# Fitting a nanobody to an Acinetobacter DUF4123 domain-containing protein

This site posed a problem of mixed chemistry. On the target, a DUF4123 domain-containing protein from Acinetobacter, aromatic and aliphatic side chains lay among acids, lysines and exposed backbone. A binder had to cover the oily surfaces without taking water from polar groups and leaving them unpaired.

Target sequence: MINTDHPYFFINSLLDSESAYSLSKYTYLPDSLSDDRIINTISGEDFSIDYVNSILKSLKEDQELAFHSLVKTKSRKIYHIPMIDFSTSRLDREVYYRLKNFIDYKILSDMTFYSTGNSFHAYSSKLLTHKEWLKFMGSLLLVNPSNSSLKIIDNRWIGHRIMSGFSSLRWSNNSGIYKTLPKKTTFNLL

Starting nanobody: EVQLVESGGGLVQAGGSLRLSCAASGRTLSKYNMGWFRQAPGKERTFVARILKYAGYTYYADSVKGRFTISRDNAKNTVYLQMNSLKPEDTAIYYCAAFKLLIRDDRYDYWGQGTQVTVSS

The two are predicted to dock like this:
């Protein structure tokens, strides 16, 4: 069962009842180009905590649940929720400064961050068109320092998400691969 | 539809404190995410603080972090902005706003009329 520090509550606070949202069940395959996701589409009106808990209970042993960036409005326009999949173990001043240098302030100022055990996720409330989403995904690559082997943002996730045409982030902890559910956190700016 | 009325503005010396209130019509506040914005003379309206309908989801502009606190009391149908350590640069008309949706074109569905805050040096 998910609690208020789960990303569902950020998304639920911002749902449009007449828009359509997407989740998927998937098996983690890091080196595969195959994307055999089972996609579930739900209206904002029906996107309840009971729905999320029900779909979590339906996961097979090797599956996880992901929430997708795609939002389809009542007028059939397509937008993306900005998302970040980090690869760093720290949300510190250096990471914040790099995000600030490369990410549009309107996107960054609305971001909420979640610990995944080994790293982090983030979501912003500023919807992007597909073209803006591609630019945003490109800007995430620039957050990684050009002269260091350390990566702040997971560039493999960026590659997979651009190729598939949507961002997605894990909402479950079912398959035994991960330490925890995503859990709301903040930067350590000390 | 919701109507928003700000109050609590006024004249204050630098280093002082003020608490702004935003009363919402009816019993509607719990359905909305809320924000505070400000507009100095001759400048565009800028974000100050935001609180989502769930507790613990608060966001601040860098210029006010550590000095301002946004809170909500759904029972009183009111949102607050506690402003401490005020600076002359905080002088502006402060607006309360409400929104429900992730919408691209206008993220804020309803706006109050504003309340003036003046910080003298």
């Amino acid at each position: 069962m998910i609690n208020t520090d789960h990303p569902y509550f950020f998304i639920n606070s911002l749902l449009d009842s007449e828009s359509a949202y997407s989740l998927s069940k998937y098996t983690y395959l890091p080196d595969s180009l195959s994307d055999d996701r089972i996609i579930n589409t739900i209206s904002g009106e029906d996107f309840s905590i009971d729905y999320v808990n029900s779909i979590l209970k339906s996961l097979k042993e090797d599956q996880e649940l992901a929430f997708h960036s795609l939002v389809k409005t009542k007028s059939r326009k397509i937008y993306h929720i900005p998302m970040i999949d980090f690869s760093t173990s720290r949300l510190d001043r250096e990471v914040y400064y790099r995000l600030k240098n490369f990410i549009d302030y309107k996107i960054l100022s609305d971001m909420t961050f979640y610990s995944t055990g080994n790293s982090f996720h983030a979501y912003s409330s500023k919807l992007l068109t597909h073209k803006e989403w591609l630019k945003f995904m490109g800007s995430l690559l620039l957050v990684n320092p050009s002269n260091s082997s350390l990566k702040i943002i997971d560039n493999r996730w960026i590659g997979h998400r651009i190729m598939s045409g949507f961002s997605s982030l894990r909402w479950s902890n079912n398959s035994g691969i991960y330490k925890t559910l995503p859990k709301k956190t903040t930067f350590n700016l000390l | 539809e919701v109507q928003l009325v700000e109050s609590g503005g006024g004249l204050v010396q630098a280093g002082g404190s003020l608490r702004l209130s935003c009363a919402a019509s009816g019993r509607t506040l719990s359905k909305y995410n809320m924000g505070w914005f400000r507009q100095a003379p001759g400048k565009e309206r800028t974000f100050v603080a935001r609180i989502l309908k769930y507790a613990g989801y608060t966001y601040y502009a860098d210029s006010v972090k550590g000095r301002f606190t946004i809170s909500r009391d759904n029972a009183k149908n009111t949102v607050y902005l506690q402003m401490n350590s005020l600076k002359p640069e905080d002088t502006a008309i402060y607006y309360c706003a409400a929104f429900k949706l992730l919408i691209r074109d206008d993220r804020y569905d309803y706006w109050g009329q504003g309340t003036q805050v003046t910080v003298s040096s």

Numbering runs sequentially along each chain and follows no antibody scheme. All structures and binding outcomes here were computed, not measured. Each step modified the baseline, the best design up to that point.

## CDR2 against the target's helices

Step 1. With Y54→R in place, predicted binding rose. The tyrosine had rested against target F9, N12 and S13 and hydrogen-bonded to N12, whereas arginine kept only F9. Binder Y57 moved its hydrogen bond from the backbone of target T4 to that of F10. In CDR3, I103 reached target Y79 and L102 released target L14. The gain may have come from this wider adjustment, and R54 entered the baseline.

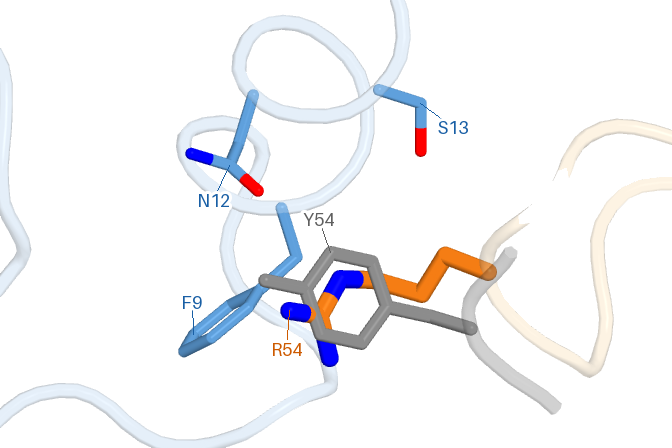
Y54→R beside target F9, N12 and S13, with the old side chain gray, the new one orange and target residues blue. In every panel, a dashed line is a polar contact in that particular model; some don't hold up in repeat predictions, and the text doesn't count them.

Step 2. Modeling suggested that Y57→E greatly loosened binding relative to the baseline. The ring had covered target F9, F10, T112 and K184, and the variant could not be placed reliably. Burying a carboxylate beside two phenylalanines was probably too costly. Y57 stayed.

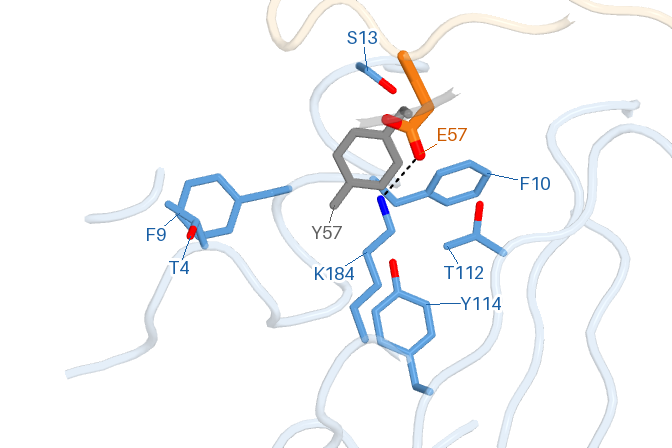
Y57→E near target F9, F10, T112 and K184.

Step 3. As long as it carried Y59→G, the binder was expected to fall far short of the baseline. Y59 had lain against target D110 and M111 and hydrogen-bonded to T112. Glycine had no side chain for either job, and no dependable pose emerged.

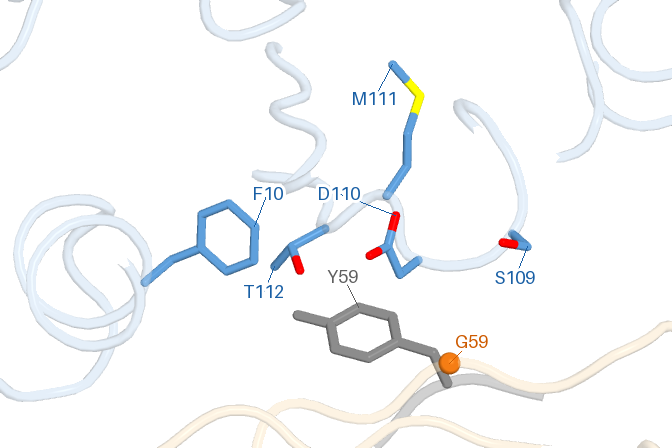
Y59→G near target D110, M111 and T112.

Step 4. Y59→E registered as a large predicted regression. Again the binding geometry was uncertain. A likely cause was that glutamate replaced a neutral ring with a negative charge beside target D110.

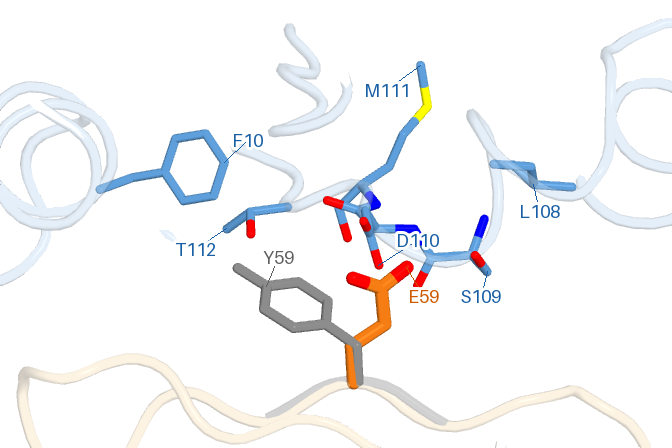
Y59→E, laid onto the earlier design's pose, near target D110, M111 and T112.

Step 5. Against the target, the Y59→N variant was predicted to perform worse than the baseline. Asparagine traded tyrosine's contacts for hydrogen bonds to target D110 and the S109 backbone, while binder N33 and D62 lost hydrogen bonds. The new bonds apparently could not replace the ring's packing, so Y59 remained.

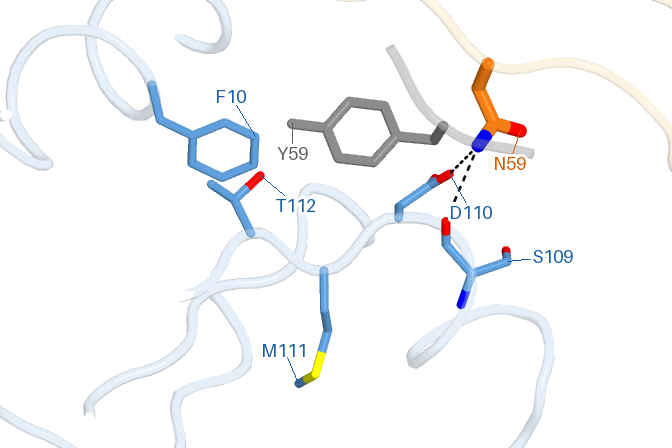
Y59→N near target S109, D110 and T112.

Step 6. As far as modeled binding went, K53→G was severely detrimental. Lysine had touched only target S13, yet without it no reliable pose was found. That contact hardly explained so large a loss, though glycine may also have made CDR2 too flexible. K53 was retained.

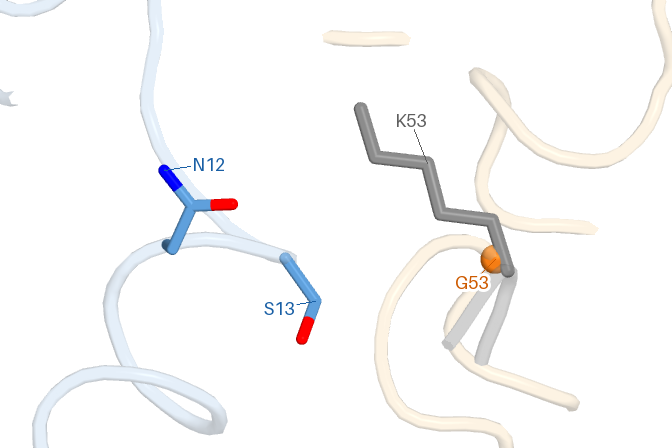
K53→G near target N12 and S13.

## The aromatic patch and the CDR3 edge

Step 7. With Y57→F + I103→L in place, computed binding rose. F57 gave up the hydrogen bond to target F10 but still covered F9, F10, T112 and K184, suggesting that the hydroxyl was dispensable. L103, like isoleucine, met target Y79 and L127. Binder R104 gained a salt bridge to target D104, a backbone hydrogen bond with L127 and contact with L128. Neither substitution could be credited alone, and both were carried forward.

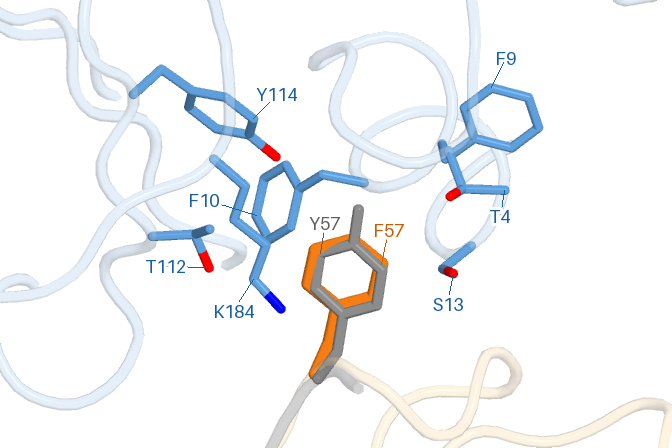
Y57→F near target F9, F10, T112 and K184.

Step 8. The modeled complex suggested that L103→I + D106→R sharply weakened binding. I103 kept target Y79 but lost L127. Binder D106 had formed a salt bridge with target K126, whereas arginine merely grazed target K106, and binder R104 lost its bridge to target D104. Charge reversal near lysines was a plausible cause, though it was not isolated. The pair was dropped.

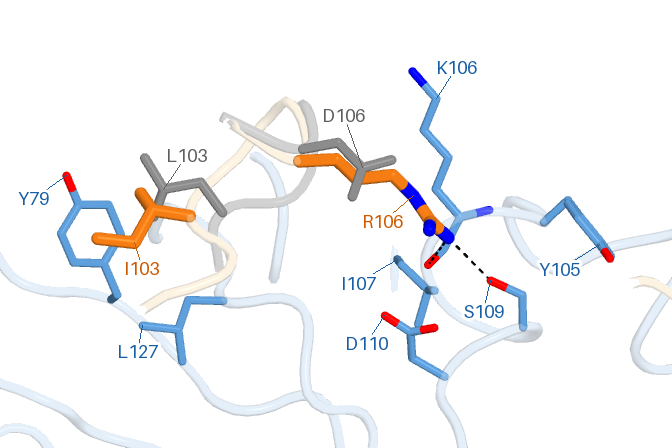
L103→I + D106→R near target Y79, K106 and L127.

Step 9. With R104→M included, the binder was expected to outbind the baseline. Arginine had paired with target D104, touched K106, L128 and E132, and bonded backbone to backbone with L127. Methionine lost the salt bridge but lay against target D104, K106, I107, L128 and E132, its backbone now bonding to K106. A flexible, uncharged chain probably suited this mixture of aliphatic surface and opposing charges. M104 joined the baseline.

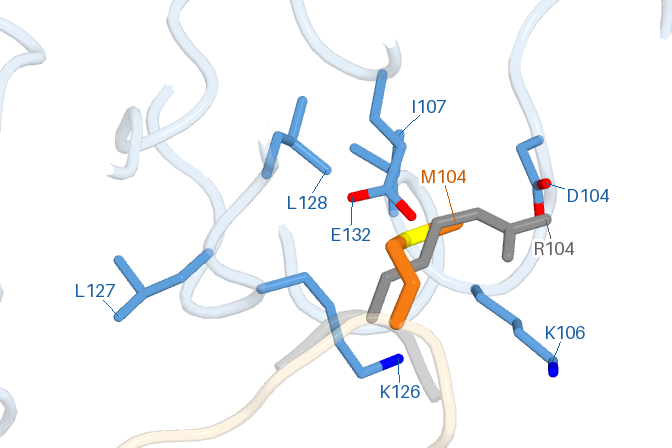
R104→M among target D104, K106, I107, L128 and E132.

## CDR3 and neighboring CDR1

Step 10. L102→I came out as a predicted regression. Isoleucine preserved leucine's contact with target K126 and its backbone bond with L127, and added S125. However, binder N33 lost its hydrogen bond to target S13, and binder R50 and L52 lost packing against target D110 and F10, respectively. Branching closer to the backbone may have disturbed the neighboring loops. The baseline stood.

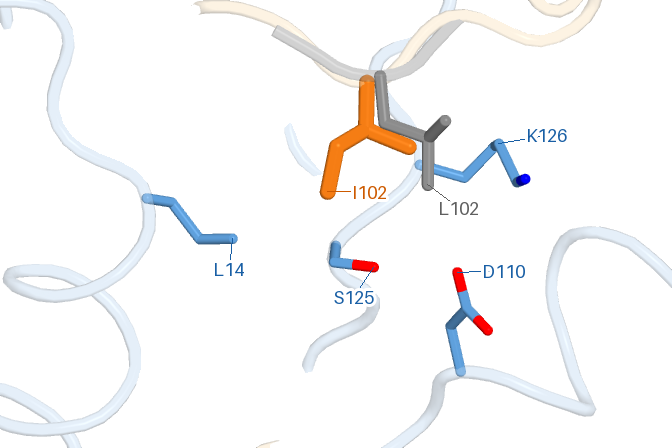
L102→I near target L14, D110, S125 and K126.

Step 11. The N33→P + L102→I variant performed better than the baseline in the prediction. Proline gave up asparagine's hydrogen bond and only brushed target S13, while I102 made the same contacts as in step 10. In CDR2, L52 reached target S125, F57 reached S13, and K53 gained a backbone bond with S13 as R54 lost one. Because L102→I alone had hurt, proline made the difference in this background, perhaps by reseating the loops. Both were kept.

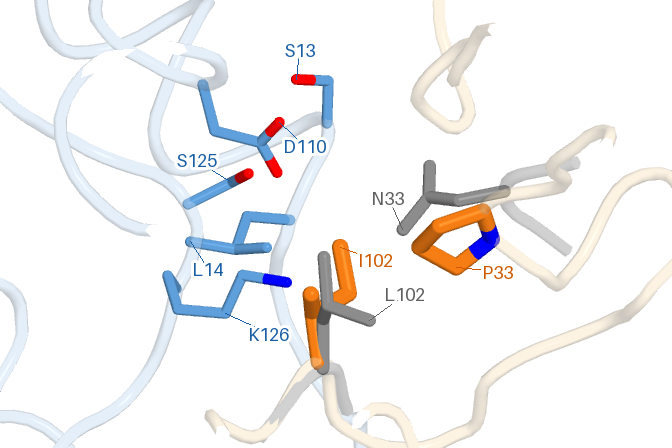
N33→P + L102→I near target S13, L14, S125 and K126.

Step 12. For predicted binding, F99→V was beneficial. Neither residue held a stable contact with the target, and binder M104 lost a contact with target K126, so the contacts did not explain the gain. V99 was carried forward.

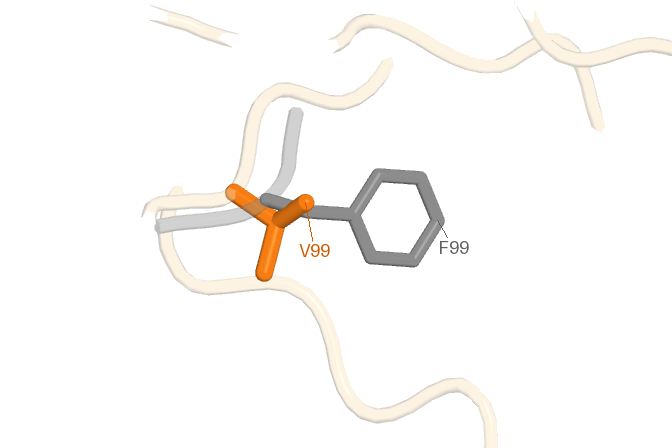
F99→V, with no target residue close enough to be drawn.

## The CDR2 face

Step 13. With K53→R + Y59→L in place, predicted binding stayed about level. Arginine reproduced lysine's hydrogen bonds to the backbone of target N12, S13 and L15. Leucine lost tyrosine's bond to target T112 but kept D110 and added S109. Uncharged bulk at position 59 thus seemed adequate, although opposing effects of the two substitutions could have canceled. Neither was adopted.

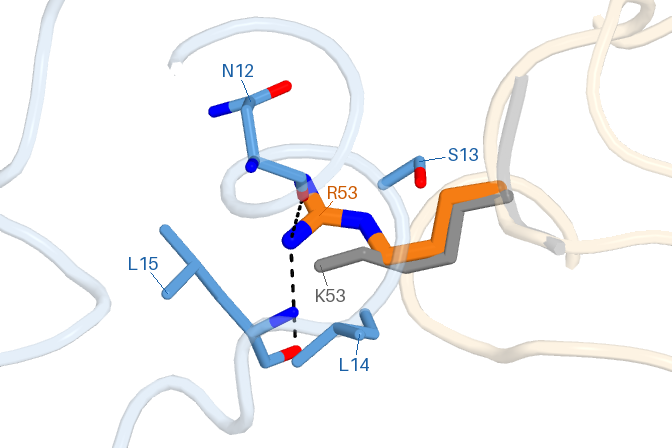
K53→R near target N12, S13, L14 and L15.

Step 14. The modeled complex indicated that F57→W + Y59→D loosened binding greatly. The pose shifted: tryptophan met target Y105 instead of the patch around F9 and F10, aspartate held none of tyrosine's contacts, and binder R50 lost its salt bridge to target D110. An oversized ring, an acid near D110, or both may have been responsible. The pair was discarded.

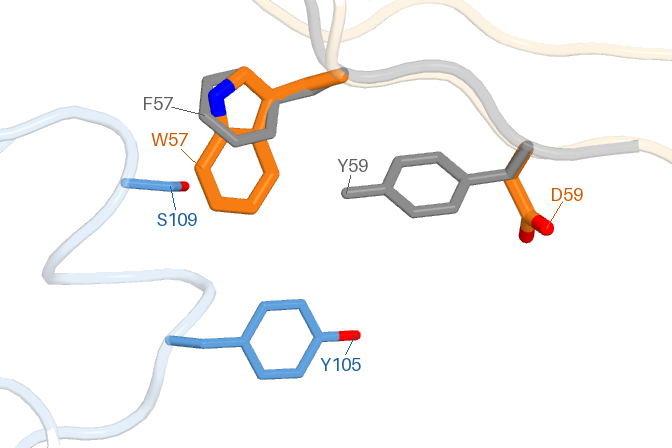
F57→W + Y59→D near target Y105 and S109, with the old binder laid onto the new pose.

Step 15. A binder carrying F57→T was expected to underperform the baseline. Phenylalanine had spanned target F9, F10, S13, T112 and K184, whereas threonine only skimmed F10 and K184. It was probably too small to cover the patch, and F57 stayed.

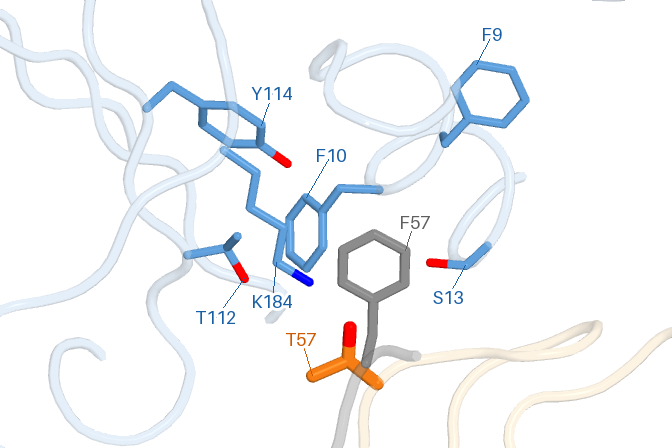
F57→T near target F9, F10, T112 and K184.

Step 16. R54→N amounted to essentially no predicted change and was not adopted. Arginine had leaned on target F9 and S13, while asparagine scarcely reached S13. This suggested that step 1 owed more to removing tyrosine than to adding a charge.

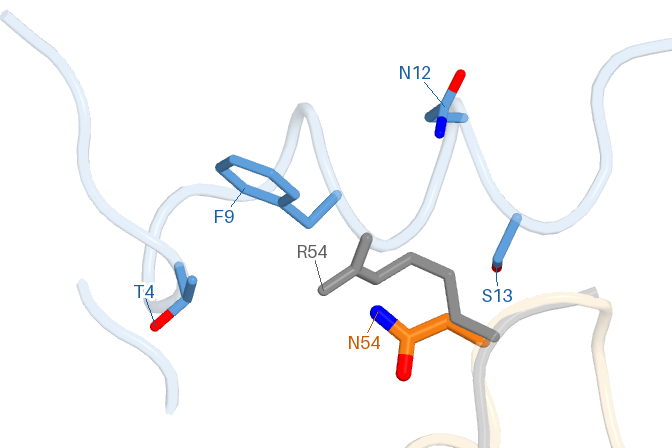
R54→N near target F9, N12 and S13.

## What this target wanted from a binder

The best design came from step 12 and carried N33→P + Y54→R + Y57→F + F99→V + L102→I + I103→L + R104→M. It was predicted to bind far better than the starting nanobody, with a confidently modeled interface.

Final sequence: EVQLVESGGGLVQAGGSLRLSCAASGRTLSKYPMGWFRQAPGKERTFVARILKRAGFTYYADSVKGRFTISRDNAKNTVYLQMNSLKPEDTAIYYCAAVKLILMDDRYDYWGQGTQVTVSS

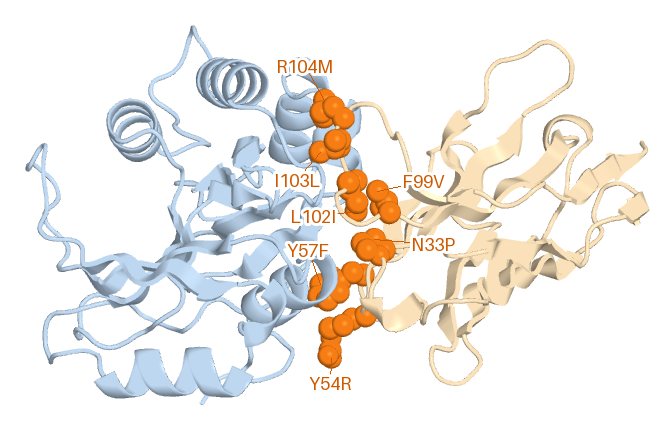
The whole final complex, with the target pale blue, the binder pale orange and side chains that differ from the start as orange spheres.

In CDR2, the predictions favored a phenyl ring at position 57 over target F9 and F10, and a bulky, uncharged residue at 59 against target D110. A long basic side chain at 53 suited the target backbone around N12 and L15, while 54 accepted arginine or asparagine. Binder R50 supplied a salt bridge to target D110.

In CDR3, they favored methionine at 104 against target I107 and L128, with leucine at 103 on target Y79 and aspartate at 106 opposite target K126. Isoleucine at 102 was favored only alongside proline at 33 in CDR1, and valine at 99 helped without steady target contact.

The predictions disfavored acids or small residues at binder positions 57 and 59, and glycine at 53. Tryptophan at 57 and arginine at 106 were also suspect, although each appeared only as half of a pair.